Mutations in a nanobody against a MarR family EPS-associated transcriptional regulator

The target is a MarR family EPS-associated transcriptional regulator from Burkholderiales.

Target sequence: MATEDTDSARALEALRLLAARPEVSQRELSRALGLSLGKTHYVLHALLDRGLVKVRNFKRSDRKMAYAYVLTPAGLRQKLRLTRAFLSRKEAEYQVLRNTIAMLRNELDAPRQ
Starting nanobody, numbered sequentially from its first residue: QVQLVESVGGLVQPGDSLRLSCAASGPFSRIFAMAWFRQVPGKEREFVSHILIGDNTGYADSVEGRFTISRDSAKRTVYLQMNTLAPEDTAAYYCAAAVGLDGEVSEPESYDSWGQGTLVTVSS

This is the structural model for those sequences.
Amino acid sequence: MATEDTDSARALEALRLLAARPEVSQRELSRALGLSLGKTHYVLHALLDRGLVKVRNFKRSDRKMAYAYVLTPAGLRQKLRLTRAFLSRKEAEYQVLRNTIAMLRNELDAPRQ
Amino acid sequence: QVQLVESVGGLVQPGDSLRLSCAASGPFSRIFAMAWFRQVPGKEREFVSHILIGDNTGYADSVEGRFTISRDSAKRTVYLQMNTLAPEDTAAYYCAAAVGLDGEVSEPESYDSWGQGTLVTVSS
Repeated sequence: MATEDTDSARALEALRLLAARPEVSQRELSRALGLSLGKTHYVLHALLDRGLVKVRNFKRSDRKMAYAYVLTPAGLRQKLRLTRAFLSRKEAEYQVLRNTIAMLRNELDAPRQ
Repeated sequence: QVQLVESVGGLVQPGDSLRLSCAASGPFSRIFAMAWFRQVPGKEREFVSHILIGDNTGYADSVEGRFTISRDSAKRTVYLQMNTLAPEDTAAYYCAAAVGLDGEVSEPESYDSWGQGTLVTVSS
């Protein structure tokens, strides 16, 4: 429940979304992250300030200027690092759950004696 | 709310240079995008240039190569350096800002805050 764990999970989710949907709007990103627009802007700004994500502009076929997100090499490394940490935590949770299920099964299957 | 204060424009001759500035203030110190638009009376505002967080810049075709947008180190003031000015550059120039940008960078509707406008006149 530490703030770092919440911030890390949020950062990983944002990096994954930006990698998968480079042209996502900030409103769509807000909905996908389950955050207010203000908090979404804060998260996005932090990723940009840390050099994990950058923005590039491009002209659409209708000559309007648009932008997209690109993960930097540092951003890709951070995404991998956070993925490993998240996976490790989930594996530990799985072992606890597996042991609990095994215990309950043994209680139900135990001889009635 | 972001508030924008533009520099004074001017009257110049064709071929001259002029530099505009736009200082941003308000409760949020971070701005996703700042842009310059210009307007000739009776016409819609026309996109000129933008600068995004991370200093990515873009220009309208009509000014590319002649105008340069930049930002100070504190990221609160943007500049528009206008070189090789021509009579067709005569307009009211408006600074715009978006804390969070939803939409195209070149569209006026994408910006939350606007300066009062400053007149640049290039004699014909």

Every structure and binding outcome described here was computed; none was measured in the laboratory.

1. The first mutant carried E107Y, in CDR3 of the starting design, which served as the first reference. It was inferior by the score, so the reference stayed. Glu107 had packed against target Lys64 and formed a salt bridge with it. Tyr107 kept the packing but not the salt bridge, and losing the negative charge beside a lysine probably explains the result. Small rearrangements of His50, Asn56 and Thr57 around target Val55 and Asn57 came with it.

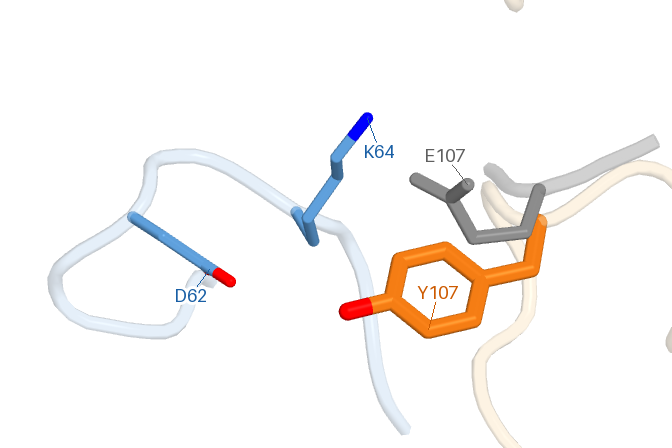
E107Y in CDR3, shown with target residues Asp62 and Lys64. Here and below, any dashes link polar atoms that lie close in one sampled model; only those that persist from model to model count as bonds in the text.

2. The next mutant carried T57S, in CDR2. Its predicted binding was essentially unchanged, and the reference was kept. Thr57 had sat at the edge of target Asn57, whereas Ser57 made a backbone H-bond to it. Nearby, His50 exchanged its packing on Asn57 for an H-bond. The near-neutral outcome is plausible because both side chains are small and carry a hydroxyl group.

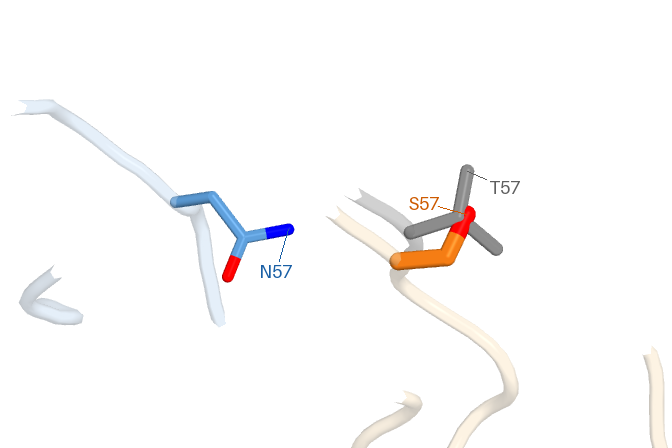
T57S in CDR2, shown with target residue Asn57.

3. This mutant combined L52F + G54E in CDR2 with V99L + G100Y in CDR3. It outperformed the reference in silico and replaced it. Phe52 kept Leu52's contact with target Val55 and added Tyr67. Glu54, where glycine had made no steady contact, packed on Val55 and its side chain H-bonded to that residue's backbone. Tyr100 packed on Leu37 and His41, while Leu99 stayed peripheral. Arg30 also gained a backbone H-bond to His41. The larger side chains probably added contact area, but the four mutations were not separated, so none can take the credit alone.

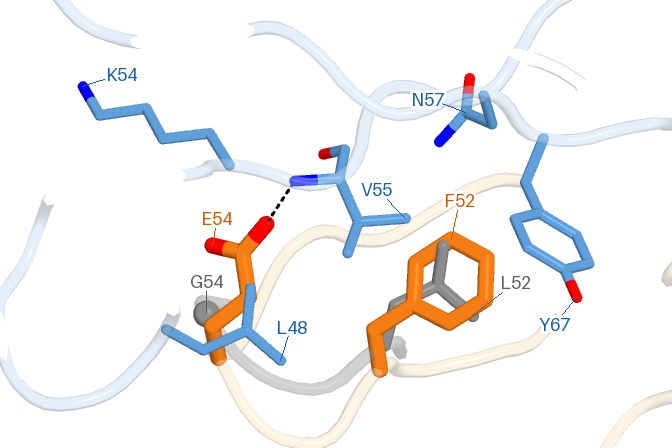
L52F and G54E in CDR2, shown with target residues Leu48, Lys54, Val55, Asn57 and Tyr67.

4. To the new reference, this mutant added A33N + M34T, both in CDR1. Predicted binding was stronger, and both mutations were carried forward. Neither position made a steady target contact before or after. What changed was their neighbor Phe32, which left target Val55 and Tyr67 and packed on His41, Leu44 and Leu48 instead. The two more polar residues may have acted indirectly, through the loop, but the contacts do not establish this or separate their effects.

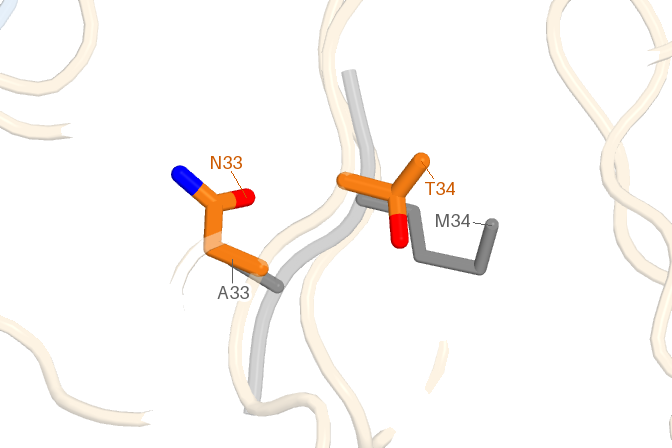
A33N and M34T in CDR1, with no target residue close enough to be drawn.

5. Here the single mutation was Y100H, in CDR3. The mutant was superior by the score and became the reference. The contacts do not readily explain why: Tyr100 had packed on target Gln26, Leu37 and His41, and the smaller His100 kept only Gln26. Elsewhere, Ile53 gained packing on Leu48. Asn56 gave up a side-chain H-bond to the backbone of Val55, but packed on that residue and H-bonded to Asn57. Two CDR3 H-bonds disappeared: one from the backbone of Leu101 to Tyr67, and one from the side chain of Asp102 to the backbone of Gln26.

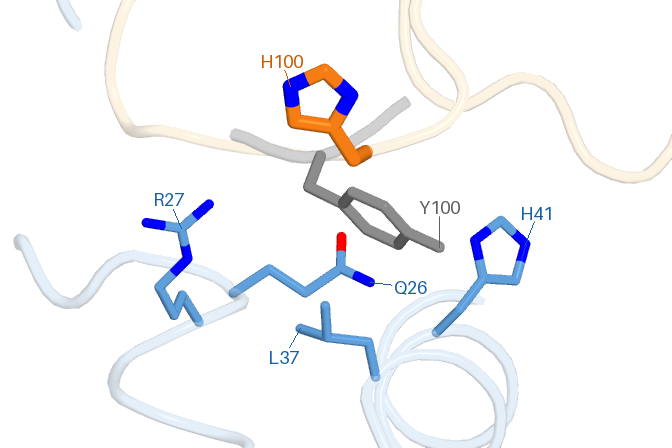
Y100H in CDR3, shown with target residues Gln26, Arg27, Leu37 and His41.

6. This mutant joined R30E in CDR1, N56Q in CDR2, and L101I + E107D in CDR3. Its predicted binding was far weaker, and the reference stayed. Glu30 lost Arg30's packing and backbone H-bond at target His41. Gln56 left Val55 and Asn57 for target Arg56. Ile101 kept a paired backbone H-bond with Gln26 and its packing on Tyr67, but lost Leu44 and Tyr69. Asp107 no longer reached Lys64, perhaps because aspartate is shorter than glutamate. With four mutations together, the large loss cannot be assigned to one.

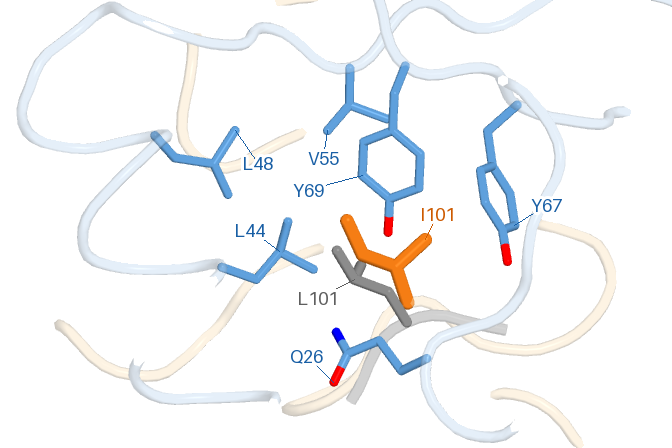
L101I in CDR3, shown with target residues Gln26, Leu44, Leu48, Val55, Tyr67 and Tyr69.

7. The next mutant carried L101P + V105I, both in CDR3. It underperformed by a wide margin in silico, leaving the reference in place. Leu101 had made backbone H-bonds with target Gln26 and packed on Leu44, Tyr67 and Tyr69; Pro101 kept only the Tyr67 packing. Proline lacks the usual backbone N–H, which may have contributed. Ile105 held on to Val105's contacts with Met65, Ala66 and Tyr67 and added Asn57. That makes position 101 the more visible disturbance, though the pair was never separated.

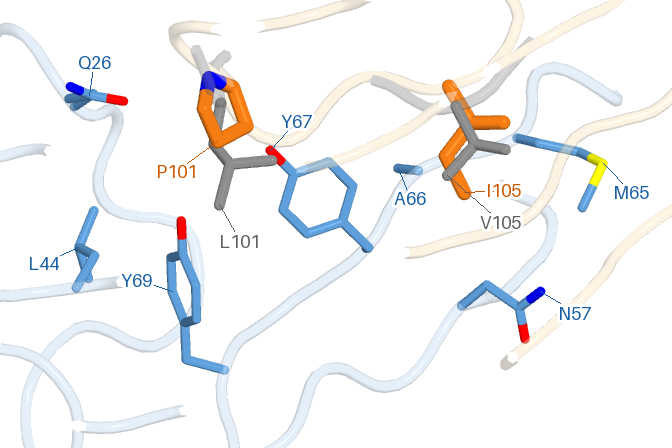
L101P and V105I in CDR3, shown with target residues Gln26, Leu44, Asn57, Met65, Ala66, Tyr67 and Tyr69.

8. Four mutations were made here: I31F in CDR1, F52Y + Y59V in CDR2, and D102A in CDR3. The mutant was far inferior by the score, and the reference was retained. The whole modelled pose shifted, which blurs the role of any one residue. Phe31 packed on target His45, Leu48 and Asp49, while Phe32 lost His41 and Leu44; the bulkier Phe31 may have crowded its neighbor. Tyr52 kept Phe52's packing on Val55 and Tyr67. Val59 lost a marginal contact with Met65, and the backbone H-bond at position 102 moved from Tyr67 to Arg27.

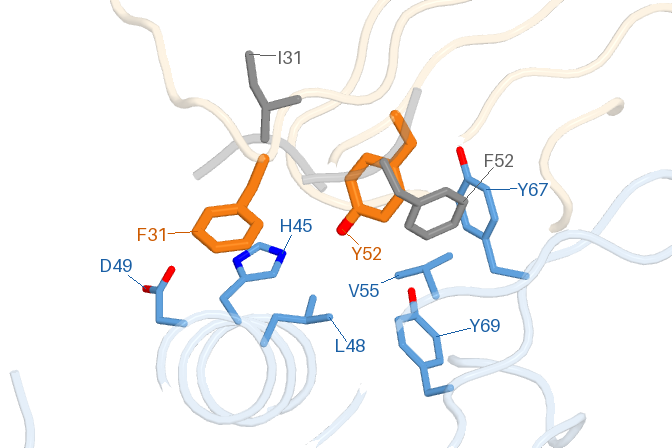
I31F in CDR1 and F52Y in CDR2, shown with target residues His45, Leu48, Asp49, Val55, Tyr67 and Tyr69.

9. This mutant paired T34M in CDR1, which restored the starting residue, with N56V in CDR2. Predicted binding was weaker, so the reference stood. Position 34 again made no steady target contact. Asn56 had packed on target Val55 and H-bonded to Asn57; Val56 only grazed both, and its nonpolar side chain cannot H-bond, a likely part of the loss. Ser29, Ile53 and Glu54 also lost contacts, while His50 and Phe52 gained packing on Asn57. The share due to T34M remains unknown.

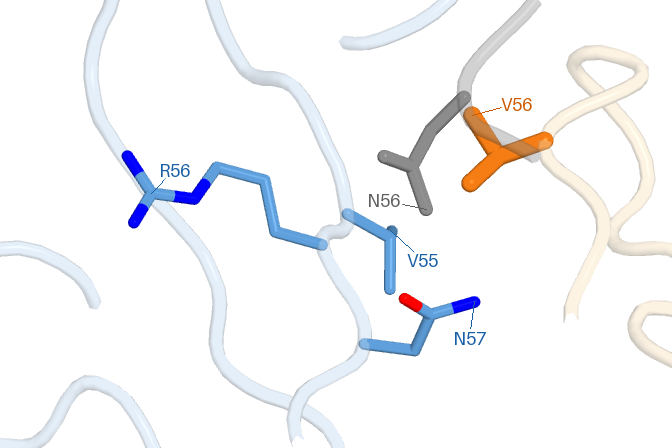
N56V in CDR2, shown with target residues Val55, Arg56 and Asn57.

10. F32R in CDR1, G58K in CDR2, and L101Y + V105L in CDR3 made up this mutant. It fell far below the reference in silico and was not adopted. The model could not place it reliably, so only the contacts at risk can be described. Phe32 had packed on target His41, Leu44, His45 and Leu48; Leu101 and Val105 combined packing with backbone H-bonds; Gly58 was marginal. A charged arginine is a poor substitute for an aromatic ring beside leucines, but the individual effects are unresolved.

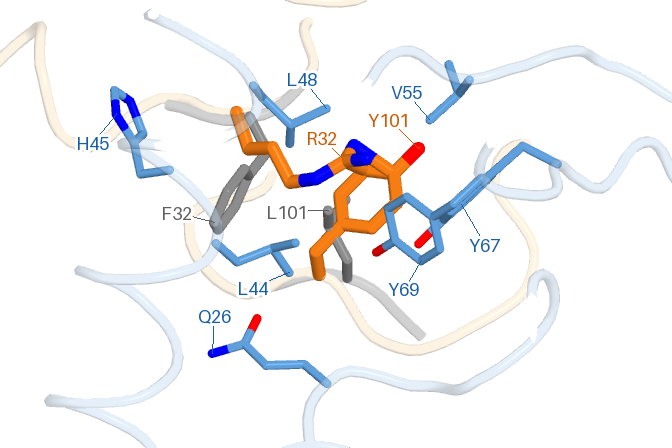
F32R and L101Y laid onto the earlier design's pose, with target residues Gln26, Leu44, His45, Leu48, Val55, Tyr67 and Tyr69.

11. A single CDR3 mutation, S106F, defined the next mutant. Predicted binding was much weaker, and the reference remained. Ser106 had packed on target Met65, shared a paired backbone H-bond with it, and used its side chain for another H-bond to the same backbone. Phenylalanine is much larger and has no hydroxyl, so it probably disrupted this close fit. The mutant's own arrangement was too uncertain to interpret.

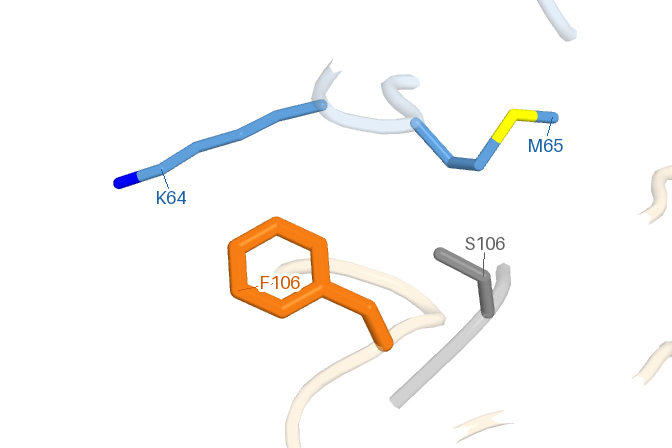
S106F in CDR3, shown with target residues Lys64 and Met65.

12. Here E54L in CDR2 was combined with G103R in CDR3. The mutant was inferior by a large margin, and the reference did not change. Glu54 had packed on target Lys54 and H-bonded through its side chain to the backbone of Val55. Gly103 had made backbone H-bonds with Tyr67. Arginine's bulk may not fit where glycine had no side chain, but no dependable pose was available to test this, or to separate the two mutations.

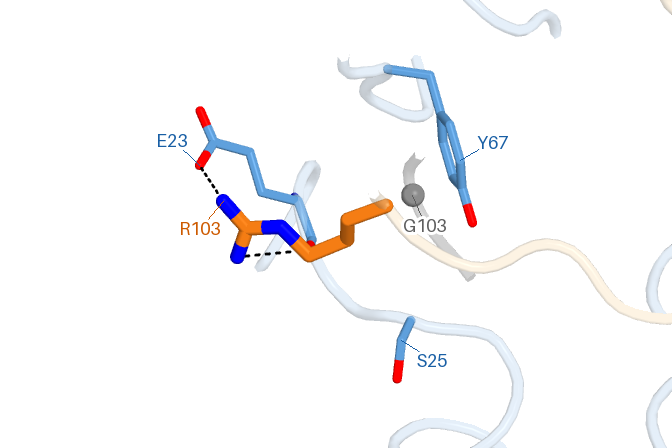
G103R in CDR3, shown with target residues Glu23, Ser25 and Tyr67.

13. This mutant carried F52L + E54N, both in CDR2; the first restored the starting residue. It greatly underperformed the reference in silico and was dropped. The mutations put at risk Phe52's packing on target Val55 and Tyr67, and Glu54's contacts with Lys54 and Val55. Asparagine lacks the negative charge that glutamate had placed near Lys54, a possible factor. The predicted placement was unreliable, and the two contributions cannot be divided.

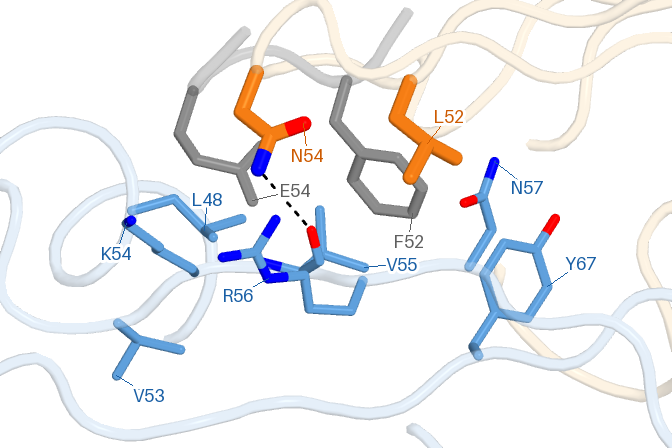
F52L and E54N in CDR2, shown with target residues Leu48, Val53, Lys54, Val55, Arg56, Asn57 and Tyr67.

14. S29N + F32R in CDR1 and F52Y + I53L in CDR2 were tried together. Predicted binding was far weaker, and the reference was kept. Before mutation, Ser29 made a backbone H-bond to target His45, Phe32 packed on the His41, Leu44, His45 and Leu48 surface, Phe52 covered Val55 and Tyr67, and Ile53 packed on His45 and Leu48. Putting a charge at position 32 is again the most drastic chemical change, but the model gave no trustworthy new contacts and the combination hides each effect.

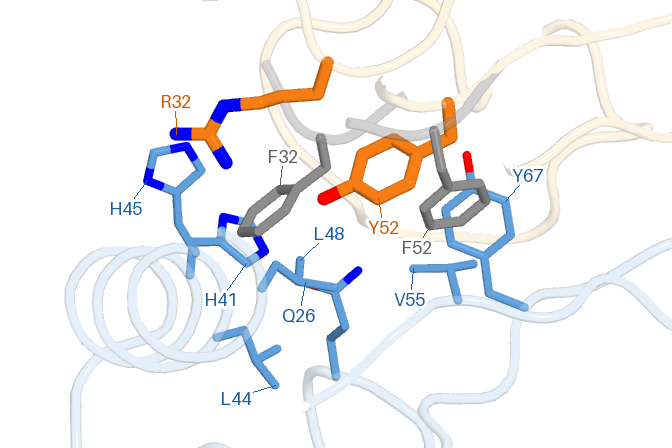
F32R in CDR1 and F52Y in CDR2, shown with target residues Gln26, His41, Leu44, His45, Leu48, Val55 and Tyr67.

15. The only mutation in this mutant was N56S, in CDR2. It was inferior by the score, and the reference held. Ser56 H-bonded through its side chain to the backbone of target Val55, but lost Asn56's packing on Val55 and its H-bond to Asn57. Serine's smaller side chain probably covers this spot less well. His100 gained contacts with Gln26 and Leu37, while Ser29, Phe32 and Ile53 lost some of theirs along the His45 and Leu48 surface.

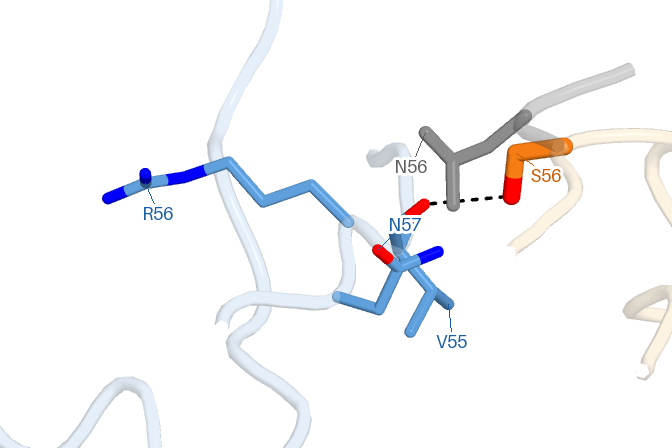
N56S in CDR2, shown with target residues Val55, Arg56 and Asn57.

16. The next mutant carried E54F + G58A, both in CDR2. Its predicted binding was far weaker, so the reference was unchanged. Phenylalanine cannot reproduce the charge of Glu54 near target Lys54 or its side-chain H-bond to the Val55 backbone, which may have mattered. Gly58 had only marginal contacts with Asn57 and Met65. The new pose could not be trusted, and G58A was not tested alone.

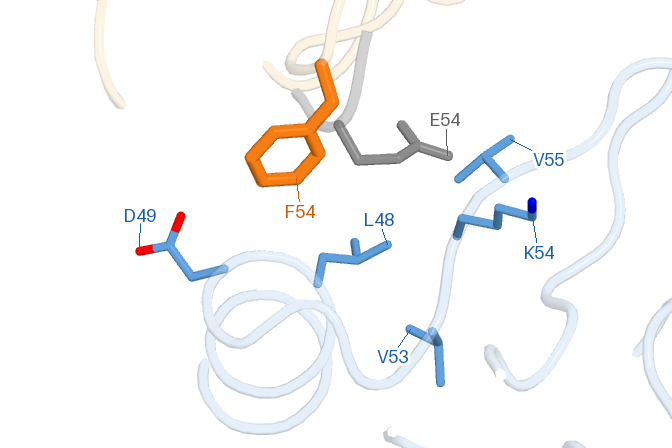
E54F in CDR2, shown with target residues Leu48, Asp49, Val53, Lys54 and Val55.

17. This mutant carried S29N in CDR1, E54S in CDR2, and D102A + V105Y in CDR3. It was far inferior by the score, and the reference was retained. Ser29 and Asp102 had contacted target His45 and Tyr67 through backbone H-bonds, Glu54 had engaged Lys54 and Val55, and Val105 had packed on Met65, Ala66 and Tyr67. Tyrosine may be too large for valine's place, but without a reliable pose the cause stays open.

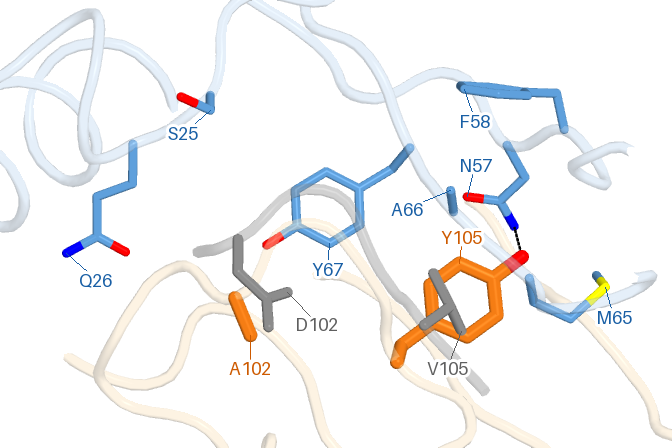
D102A and V105Y in CDR3, shown with target residues Ser25, Gln26, Asn57, Phe58, Met65, Ala66 and Tyr67.

The best design overall was the reference established by Y100H. Relative to the start it carries A33N + M34T + L52F + G54E + V99L + G100H, and its predicted binding is far stronger, with moderate confidence in the modelled interface.

Final nanobody sequence: QVQLVESVGGLVQPGDSLRLSCAASGPFSRIFNTAWFRQVPGKEREFVSHIFIEDNTGYADSVEGRFTISRDSAKRTVYLQMNTLAPEDTAAYYCAAALHLDGEVSEPESYDSWGQGTLVTVSS

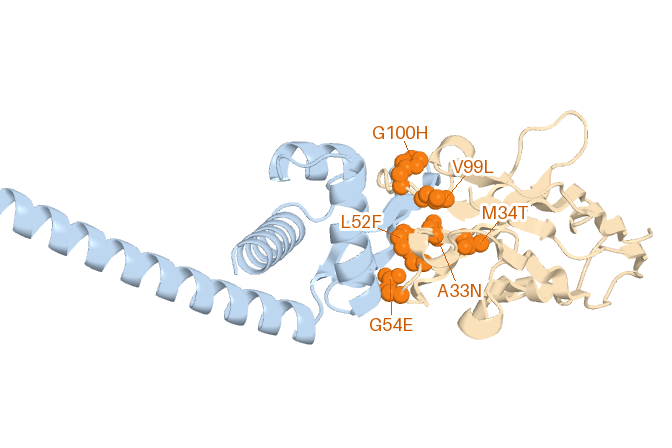
The whole final complex, with the target in pale blue, the nanobody in pale orange and the side chains that differ from the start as orange spheres.

What this target wants from a binder, as far as the predictions show, is a mixed surface. On the helical face, they favor aromatic Phe32 and nonpolar Ile53 against target His41, Leu44, His45 and Leu48; arginine at 32 appeared only in mutants that scored far worse. Beside the strands, they favor Phe52 over Val55 and Tyr67, with Glu54 near Lys54. Replacements for Glu54 always came in poor combinations, so its own importance is likely but unproven. Asn56 suits Val55 and Asn57: serine alone was worse, and valine and glutamine did no better in combinations.

In CDR3, the predictions favor keeping Leu101, Gly103, Val105 and Ser106, which join packing to backbone H-bonds along Gln26, Met65 and Tyr67. Only Ser106 was tested alone, and there a bulky phenylalanine was strongly disfavored. Glu107 should stay acidic and long enough to reach Lys64. Histidine is preferred to tyrosine at 100, for reasons the contacts leave unclear, while position 57 tolerates serine or threonine. Asn33 and Thr34 seem helpful without touching the target. The main things to avoid are a charge in place of Phe32, lost acidity opposite Lys64, and bulk where CDR3 lies close to the strands.